Client: The target is the c-di-GMP-binding flagellar brake protein YcgR from Bacillaceae, with PilZNR and PilZ domains. The binder is a 92-residue minibinder.
Target sequence: MQIQEKKKKSRNKQQQKRVSCKARKGERQTAFPFLIIFAIIGIKNGLGEEERRLLKIGSTLVLEKKDISKNEEWSRYRAKVIDLADDTIYIDYPINEQTKRTDIFPVGTAFRALYVTEEENAFTFGTSIQGREMMKVPALKLTMPKENDIRKIQRRQYVRILTSTDVALHSDEAGITPISSITLDVSGGGLSVLLPEKHSFRERMSVTLYLAYSLQKEGPSFLTASGSIVRIVRNEKSRKIIASIQFDEILERDRQAIIRFCFERQREQRKKGLRIR
Starting binder sequence: MEEESEEQLERYFEQFLKLIERERSSSSSSSSFSRRSANRFFKAFIPFLEARVKRGQYELIRKFLKKVESRPSSKNPLVKELIEVLRKLLKQ

A model of the two together, with the target as the first chain:
């Protein structure tokens, strides 16, 4: 599989349905947020399958290796994809997540690799070290997997919908200025929020979320939840700052309401797509 | 950004008024449900206002207060409470 960062953003003629508010994150991804997408949502669509598997330059690759000395416990490493070729993935030297140091790997060392796309779909494949190459930095060469050998990992429990609704973000920590803003996406497990240029929020911070939205039959609705900031990233293209937040405490009644809100927005977006045809 | 901020406050106030009107027009057992919804929505509204003030957006709040005071709904006790909150925020 050939993946190029230079590929145009409009790689898919049908992207208007899926990418109208797409935020690109090329540099950093939070490993393994605990949001899981259920297959029951069941939008099996052959059009996006190859795009969902794309590995890109700048992606973080999580490498797992069985540690024979620890009764087959897995050691985990992080690396950045530096370059891609037809048969080769080039990474910087992997950093052990526990020790924060690089390890030495002989040629032939096998890994289970994991990556997450811009759409936050997770994939895994087997690979092995094929050699080293000095580029701008020391690099390792990994075997590019065949497309059929890449497997999707189910990570999201709730459907996530690209939609804007009103949100306020507060914290009890000293020195934190609250914000009033909009969401970029919403799910039963969390949401993402546009942050202003001068913000005081940090990753892993506990926050109180105030969300205002509308349901078709019930009209104006709101919820209060506590959450944690999982990730704050700056989109390279738009320069917008985006916080990803997971709910920590939310009343189940409120969670079900937001899930219903997400399904209502999904139906509306599908109707608009059909009309454009 | 400033137009989005004004639109957000206006949206909230109109939604708040709709909940208040539902409460007033409902004299049956469902009126207690509508009143609870209006109170909960008002409580959610205060944190949005506080965020705006703490970011220094006082002129936005002043314009909003004038609009709220000019409406006939300003006689409603919940709207009067909102007006008092807005006045206190502007004195900071």
């Amino acid at each position: 599989m050939q993946i190029q960062e230079k590929k145009k953003k409009s790689r898919n003629k049908q992207q208007q349905k899926r990418v109208s508010c797409k935020a690109r994150k090329g540099e950093r991804q939070t490993a393994f947020p605990f949001l899981i997408i259920f297959a029951i949502i069941g939008i099996k669509n052959g059009l996006g399958e190859e795009e969902r598997r794309l590995l890109k330059i700048g992606s973080t690759l999580v490498l797992e290796k069985k540690d024979i000395s620890k009764n087959e416990e897995w050691s985990r490493y992080r690396a950045k994809v530096i370059d891609l070729a037809d048969d080769t993935i080039y990474i910087d030297y992997p950093i052990n997540e526990q020790t924060k140091r690089t390890d030495i790997f002989p040629v032939g060392t096998a890994f289970r690799a994991l990556y997450v796309t811009e759409e936050e779909n997770a994939f895994t494949f087997g690979t092995s070290i094929q050699g080293r190459e000095m580029m701008k930095v020391p690099a390792l060469k990994l075997t590019m997997p065949k497309e059929n050998d890449i497997r999707k990992i189910q990570r999201r429990q709730y459907v996530r919908i690209l939609t804007s609704t009103d949100v306020a973000l507060h914290s009890d920590e000293a020195g934190i200025t609250p914000i009033s803003s909009i969401t970029l996406d919403v799910s039963g497990g969390g949401l993402s929020v546009l942050l202003p240029e001068k913000h005081s929020f940090r990753e892993r911070m506990s926050v109180t979320l105030y969300l205002a939205y509308s349901l078709q039959k019930e009209g104006p609705s709101f919820l209060t939840a506590s959450g944690s900031i999982v990730r704050i990233v700056r989109n390279e293209k738009s320069r917008k700052i985006i916080a990803s937040i997971q709910f920590d405490e939310i009343l189940e009644r409120d969670r079900q309401a937001i899930i219903r809100f997400c399904f209502e927005r999904q139906r509306e977006q599908r109707k608009k797509g059909l009309r454009i045809r | 950004m400033e137009e989005e901020s004004e639109e957000q406050l206006e949206r909230y106030f109109e939604q708040f008024l709709k909940l208040i009107e539902r409460e007033r027009s409902s004299s049956s057992s469902s009126s207690s449900f509508s009143r609870r919804s209006a109170n909960r929505f008002f409580k959610a509204f205060i944190p949005f206002l506080e965020a705006r003030v703490k970011r220094g957006q006082y002129e936005l709040i002043r314009k909003f207060l004038k609009k709220v005071e000019s409406r006939p709904s300003s006689k409603n006790p919940l709207v009067k409470e909102l007006i008092e909150v807005l006045r206190k925020l502007l004195k900071q």
How does the starting design sit?

Consultant: All of this, poses and binding effects alike, comes from computation; nothing here is measured in a laboratory. In the model, the binder lays helices 1 and 2 across strands and loops of the target. On helix 1, binder Q8 hydrogen-bonds to target D166 and S180 and to the backbone of S181, R11 forms a salt bridge with D166, Y12 rests on D166 and A212, and Q15 hydrogen-bonds to S214 and touches P220.

Helix 2 supplies most of the rest. Binder R40 pairs with target D254, while F41 and A44 meet F222. P47 contacts H170 and Y210, with a backbone hydrogen bond to H170. F48 spans D166, V167, A168 and Y210. A51 sits against P178, I179 and S180, R52 touches S180, and R55 reaches I179, P196 and the backbone of K198.

Client: Start away from the contacts: R35E at the beginning of helix 2, with L60V on helix 3. What does that mutant do?

Consultant: The modelled interface deteriorates, so the starting design remains the best design so far. Neither binder residue has a steady contact with the target before or after. The visible losses are elsewhere: binder Q15 gives up its hydrogen bond to target S214, and R55 no longer rests on P196. R35E reverses a charge, but the contacts don't show how either change would cause those losses.

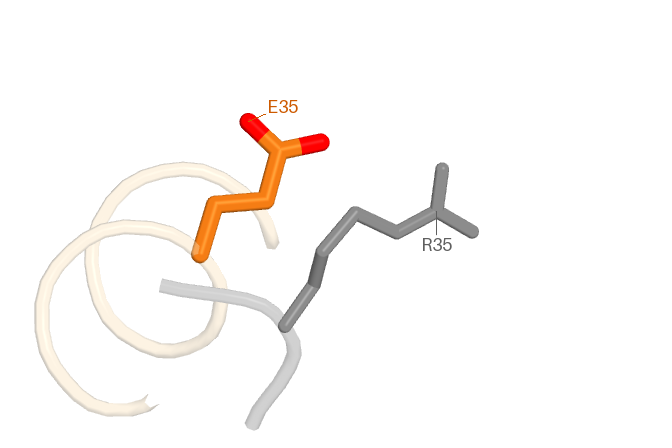
R35E in close-up, old side chain gray and new one orange; no target residue is close enough to be drawn. In every panel, a dashed line is a polar contact in that particular model; the text follows the consensus of the predictions, so the two can differ.

Client: Next, E4M on helix 1 and S37D on helix 2. Both original side chains lack a steady target contact. Does the pair matter?

Consultant: It is predicted to be strongly harmful compared with the starting design, which stays in place. The model no longer settles on a reliable placement for the binder, so no new contacts can be read. Since neither original residue holds the target, the contacts leave this result unexplained, and the two changes can't be separated.

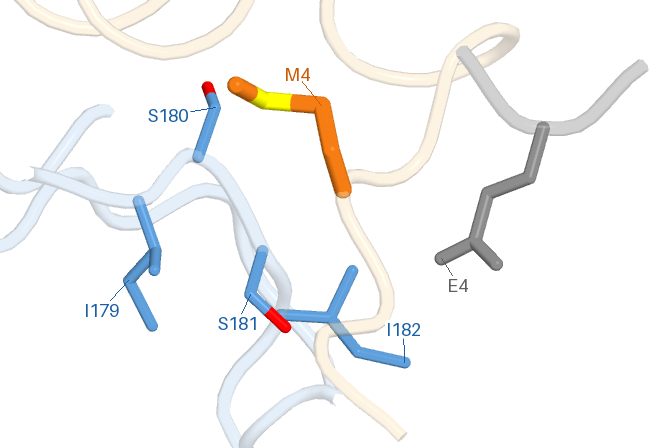
E4M laid onto the earlier pose, with target residues I179, S180, S181 and I182.

Client: Now two positions that do touch the target, both on helix 2: P47W and R52Y. Can larger aromatic side chains work there?

Consultant: Predicted affinity is far lower, and the starting design is kept. Binder P47 originally lies against target H170 and Y210, and R52 against S180; the mutant has no dependable pose in which to look for replacements. Tryptophan is much bulkier than proline, so crowding beside H170 and Y210 is a plausible inference, but R52Y may share the blame.

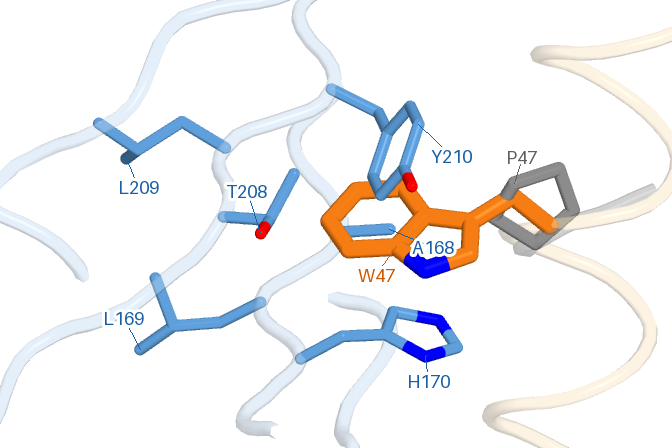
P47W laid onto the earlier pose, near target residues A168, L169, H170, T208, L209 and Y210.

Client: Keep R52Y, leave P47 alone, and add A51E. How does that mutant compare?

Consultant: Much worse than the best design so far, by prediction, so neither change is carried forward. Binder A51 is a small residue against target P178, I179 and S180, and the model can't place the mutant with any assurance. Glutamate brings both size and charge to a spot beside nonpolar P178 and I179, which probably suits it poorly. R52Y is present in both of these failed predictions, so its part stays open.

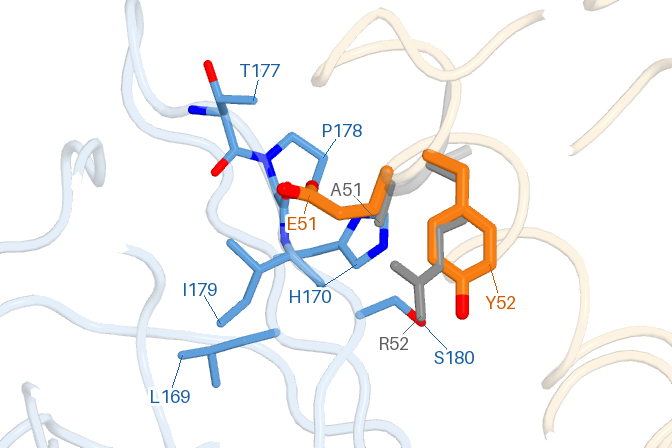
A51E and R52Y laid onto the earlier pose, near target residues L169, H170, T177, P178, I179 and S180.

Client: What about a gentler replacement at the same place, A51S, joined by E4R on helix 1?

Consultant: The modelled interface deteriorates severely, and the starting design still leads. A51 loses its established place against target P178, I179 and S180 because the binder as a whole has no trustworthy placement. Serine is only slightly larger than alanine but polar, which may fit less well beside P178 and I179. E4 had no steady contact to lose, though E4R can't be cleared on this evidence alone.

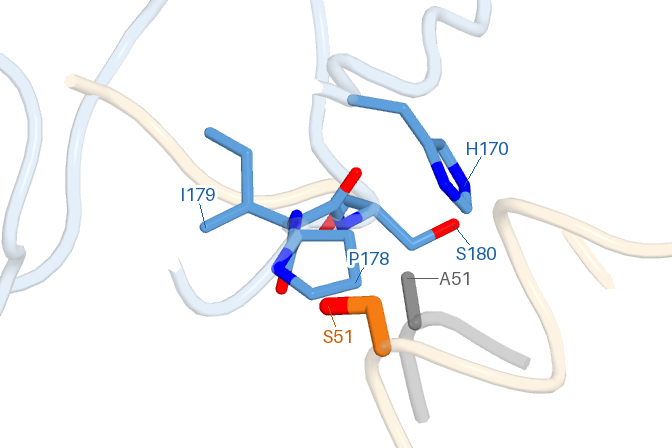
A51S laid onto the earlier pose, with target residues H170, P178, I179 and S180.

Client: Then go smaller: A51G on helix 2, together with Q8V on helix 1.

Consultant: That is also predicted to be very harmful, and the best design so far is unchanged. Binder Q8 starts with hydrogen bonds to target D166, S180 and the backbone of S181. Valine's side chain can't form any of them, a likely cost. Glycine also removes the methyl group that A51 offers to P178 and I179. With no clear pose for the mutant, the two effects can't be told apart.

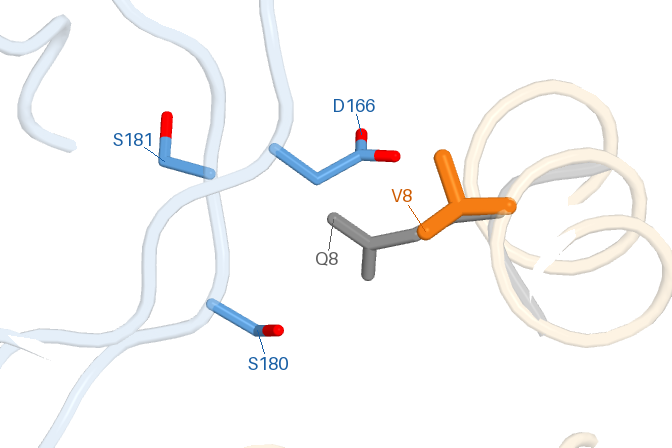
Q8V laid onto the earlier pose, with target residues D166, S180 and S181.

Client: Binder R40 faces an acidic residue, D254. Try R40E, along with P47S, both on helix 2.

Consultant: Predicted affinity drops sharply, so the starting design holds its place. R40 forms a salt bridge with target D254; glutamate puts a negative charge near another negative charge, a probable source of repulsion. P47 begins against target H170 and Y210, but the fate of serine there is unclear because the model finds no firm placement. The mutant doesn't isolate P47S.

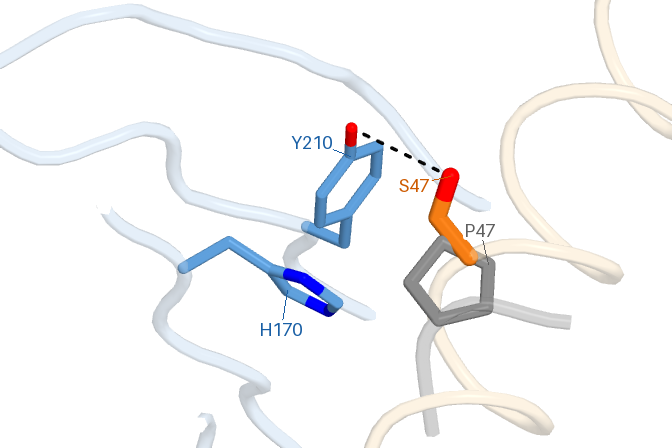
P47S in close-up, with target residues H170 and Y210.

Client: Would more nonpolar surface help? Take A44L on helix 2, near target F222, and L19M on helix 1, near P220.

Consultant: The pair is predicted to be harmful, though not among the most damaging, and the best design so far stands. Leucine does gain ground: binder L44 touches target Y210 as well as F222, and Y12 gains a hydrogen bond to D166. Yet M19 loses L19's marginal contact with P220, Q8 loses its bond to the S181 backbone, Q15 its bond to S214, and R40 its salt bridge with D254. The extra nonpolar contact probably doesn't repay those polar losses.

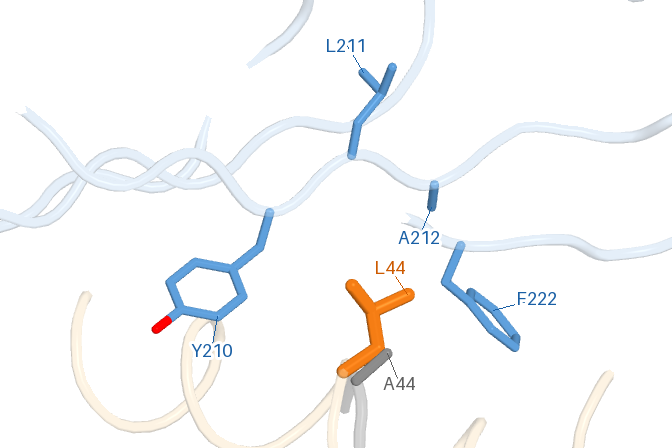
A44L in close-up, with target residues Y210, L211, A212 and F222.

Client: F48 has the broadest reach on helix 2. What if it becomes F48I, with R55Q further along?

Consultant: The modelled interface is far worse, and neither change is kept. Here the contacts can be followed: binder F48 covers target D166, V167, A168 and Y210, while I48 keeps only A168. Q55 still touches I179 but loses P196, and it trades a hydrogen bond to the K198 backbone for one to the S180 backbone. The smaller, non-aromatic isoleucine likely fills less of the space, though R55Q may add to the harm.

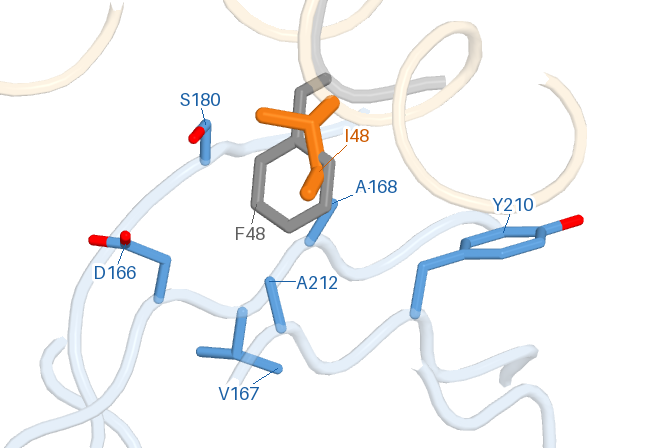
F48I in close-up, with target residues D166, V167, A168, S180, Y210 and A212.

Client: Go the other way on size, with tryptophan at two helix 2 positions: F41W and A51W.

Consultant: This is predicted to be highly damaging relative to the starting design, which remains the reference. Binder F41 originally meets target F222, and A51 meets P178, I179 and S180. No convincing pose survives with both tryptophans. A51W is the larger jump in size, so crowding there is a reasonable inference, but F41W isn't tested alone.

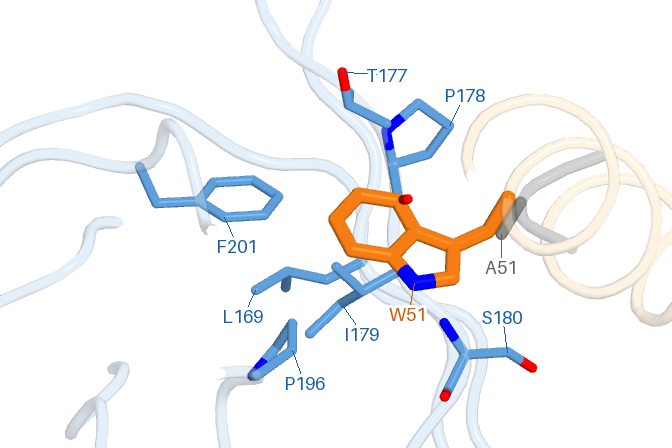
A51W laid onto the earlier pose, near target residues L169, T177, P178, I179, S180, P196 and F201.

Client: E50Y and R55L, then. E50 only grazes target H170, whereas R55 has several contacts.

Consultant: Predicted affinity is lower, a plain loss, so the best design so far doesn't change. Binder Y50 makes only slight contact with target H170 and P178. L55 gives up R55's contacts with I179 and P196 and its bond to the K198 backbone, keeping just a faint touch on T177 and P178. The binder also shifts: S5 and L9 gain contacts with D166 and Y12 bonds to T165, but Q8 loses its bonds to D166 and the S181 backbone, and R11 its salt bridge with D166. Leucine can't replace arginine's polar contact, which probably contributes.

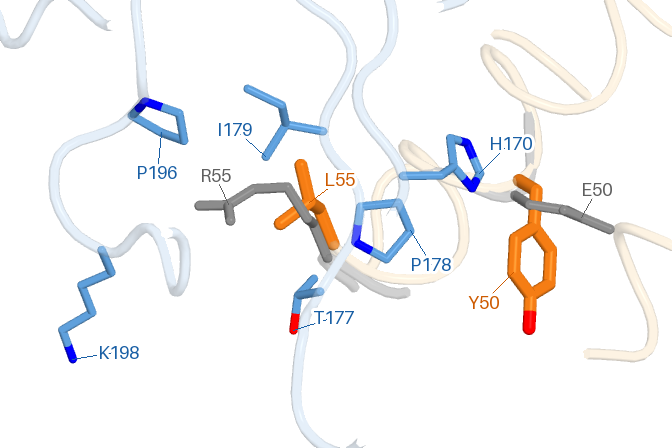
R55L and E50Y in close-up, with target residues H170, T177, P178, I179, P196 and K198.

Client: Back to helix 1: Q8W and Y12F, both beside target D166.

Consultant: The modelled interface deteriorates greatly, and the starting design stays ahead. Binder Q8 has its hydrogen bonds to target D166, S180 and the S181 backbone, and Y12 lies against D166 and A212; neither arrangement can be traced in the mutant, whose placement is uncertain. Tryptophan is bulky and less suited to that polar surrounding, a likely problem. Y12F removes only a hydroxyl, and its own effect is unknown.

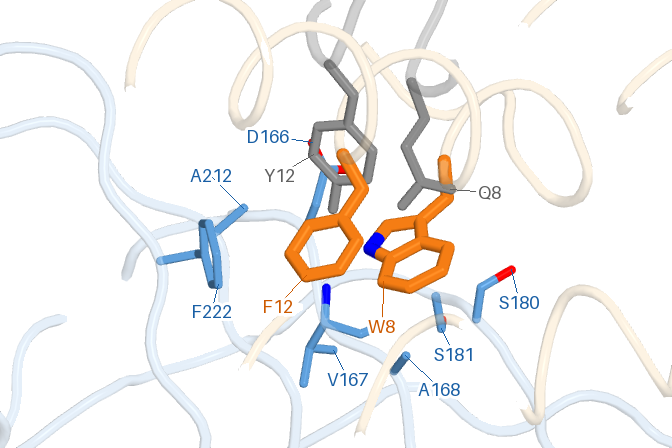
Q8W and Y12F in close-up, with target residues D166, V167, A168, S180, S181, A212 and F222.

Client: Leucine at the broad aromatic position, F48L, with R52T beside target S180?

Consultant: Again the prediction is a large loss, and both changes are dropped. F48 starts across target D166, V167, A168 and Y210, and R52 against S180, but the model offers no settled pose for the mutant. Leucine, like isoleucine, lacks phenylalanine's aromatic ring, so poorer filling of that area is the natural inference. R52T also removes a positive charge, and the pair doesn't separate the two.

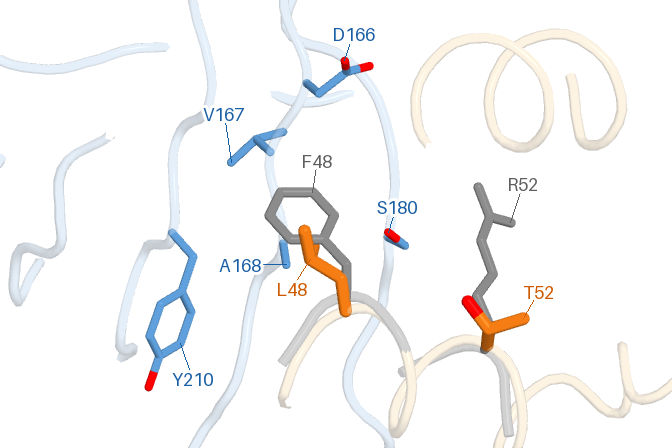
F48L and R52T laid onto the earlier pose, with target residues D166, V167, A168, S180 and Y210.

Client: P47A on helix 2, with E4R on helix 1. What happens?

Consultant: The modelled interface improves, and this mutant becomes the best design so far, so P47A and E4R are both carried forward. Binder A47 keeps the backbone hydrogen bond to target H170 and the contacts with H170 and Y210. Y12 gains a hydrogen bond to D166 and contacts with P220 and F222. In exchange, Q8 loses its bond to the S181 backbone, R11 its salt bridge with D166, and Q15 its bond to S214. Alanine is small and nonpolar, which seems to suit the spot. R4 has no steady target contact, and its share of the gain is unknown.

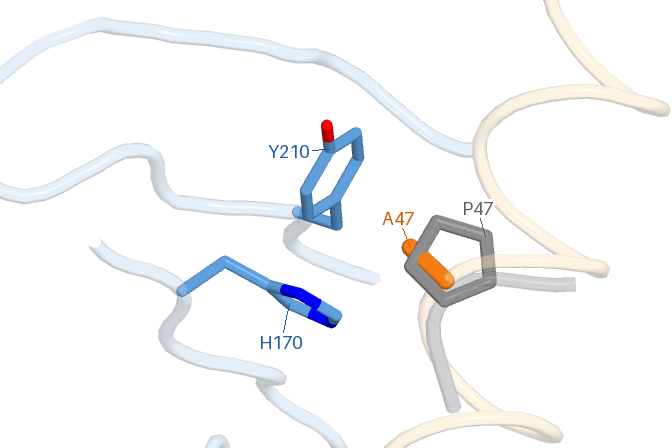
P47A in close-up, with target residues H170 and Y210.

Client: On top of those two, E7R on helix 1 and R52K on helix 2. In this design, R52 only lightly meets target S180.

Consultant: Predicted affinity is higher again, and E7R and R52K join the best design so far. Binder K52 now hydrogen-bonds to target S180 and rests firmly against it, while Q8 loses its bond to D166. Lysine keeps the positive charge and offers a polar group to the serine, a likely part of the benefit. R7, like E7, makes no steady target contact, so its contribution can't be judged.

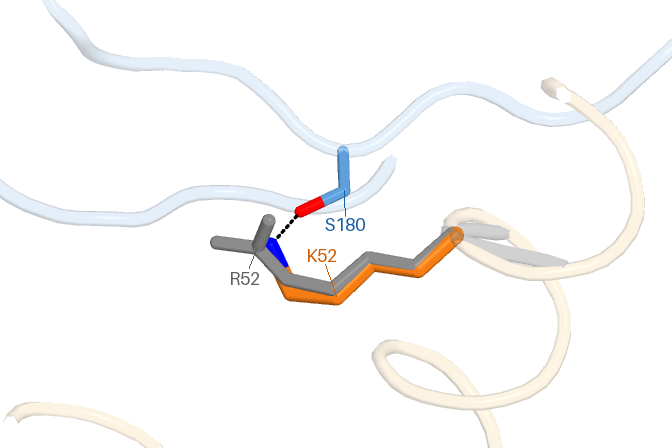
R52K in close-up, with target residue S180.

Client: Where does that leave the design?

Consultant: This last mutant is the overall best, with a large predicted gain over the start. It carries E4R, E7R, P47A and R52K.
Final binder sequence: MEERSERQLERYFEQFLKLIERERSSSSSSSSFSRRSANRFFKAFIAFLEAKVKRGQYELIRKFLKKVESRPSSKNPLVKELIEVLRKLLKQ

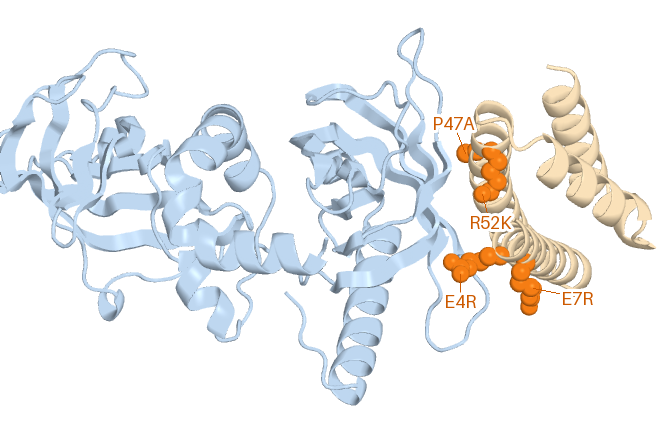
The whole final complex, target pale blue and binder pale orange, with the changed side chains as orange spheres.

Client: So what does this target want from a binder?

Consultant: The predictions favor a helix 2 that carries most of the interface. At 48 they favor phenylalanine, which in the final model covers target D166, V167, A168, Y210 and F222; isoleucine and leucine both fare much worse, each alongside another change. At 51 they favor alanine against P178, I179 and S180. Glutamate, serine, glycine and tryptophan all fail there, always in company, though E4R, the partner of A51S, later sits in an improved design.

At 47, small and nonpolar alanine looks suitable beside H170 and Y210, while tryptophan and serine appear in poor mutants. At 52, lysine is the favored partner for S180; tyrosine and threonine have no support. Arginine at 40 keeps its salt bridge with D254, although target R253 lies close by with a like charge, and reversing 40 to glutamate looks risky. Arginine at 55 still holds I179 and the S180 backbone, and neither glutamine nor leucine is supported. Alanine at 44 meets Y210 and F222 without the larger leucine.

On helix 1, tyrosine at 12 is worth keeping for D166, A212, P220 and F222. Q8 is less certain: valine and tryptophan there accompany large losses, yet the final design does without its original hydrogen bonds. The arginines at 4 and 7 come with gains that the contacts don't explain. The predictions favor avoiding bulk at 47 and 51, loss of the aromatic ring at 48, and negative charge facing D254.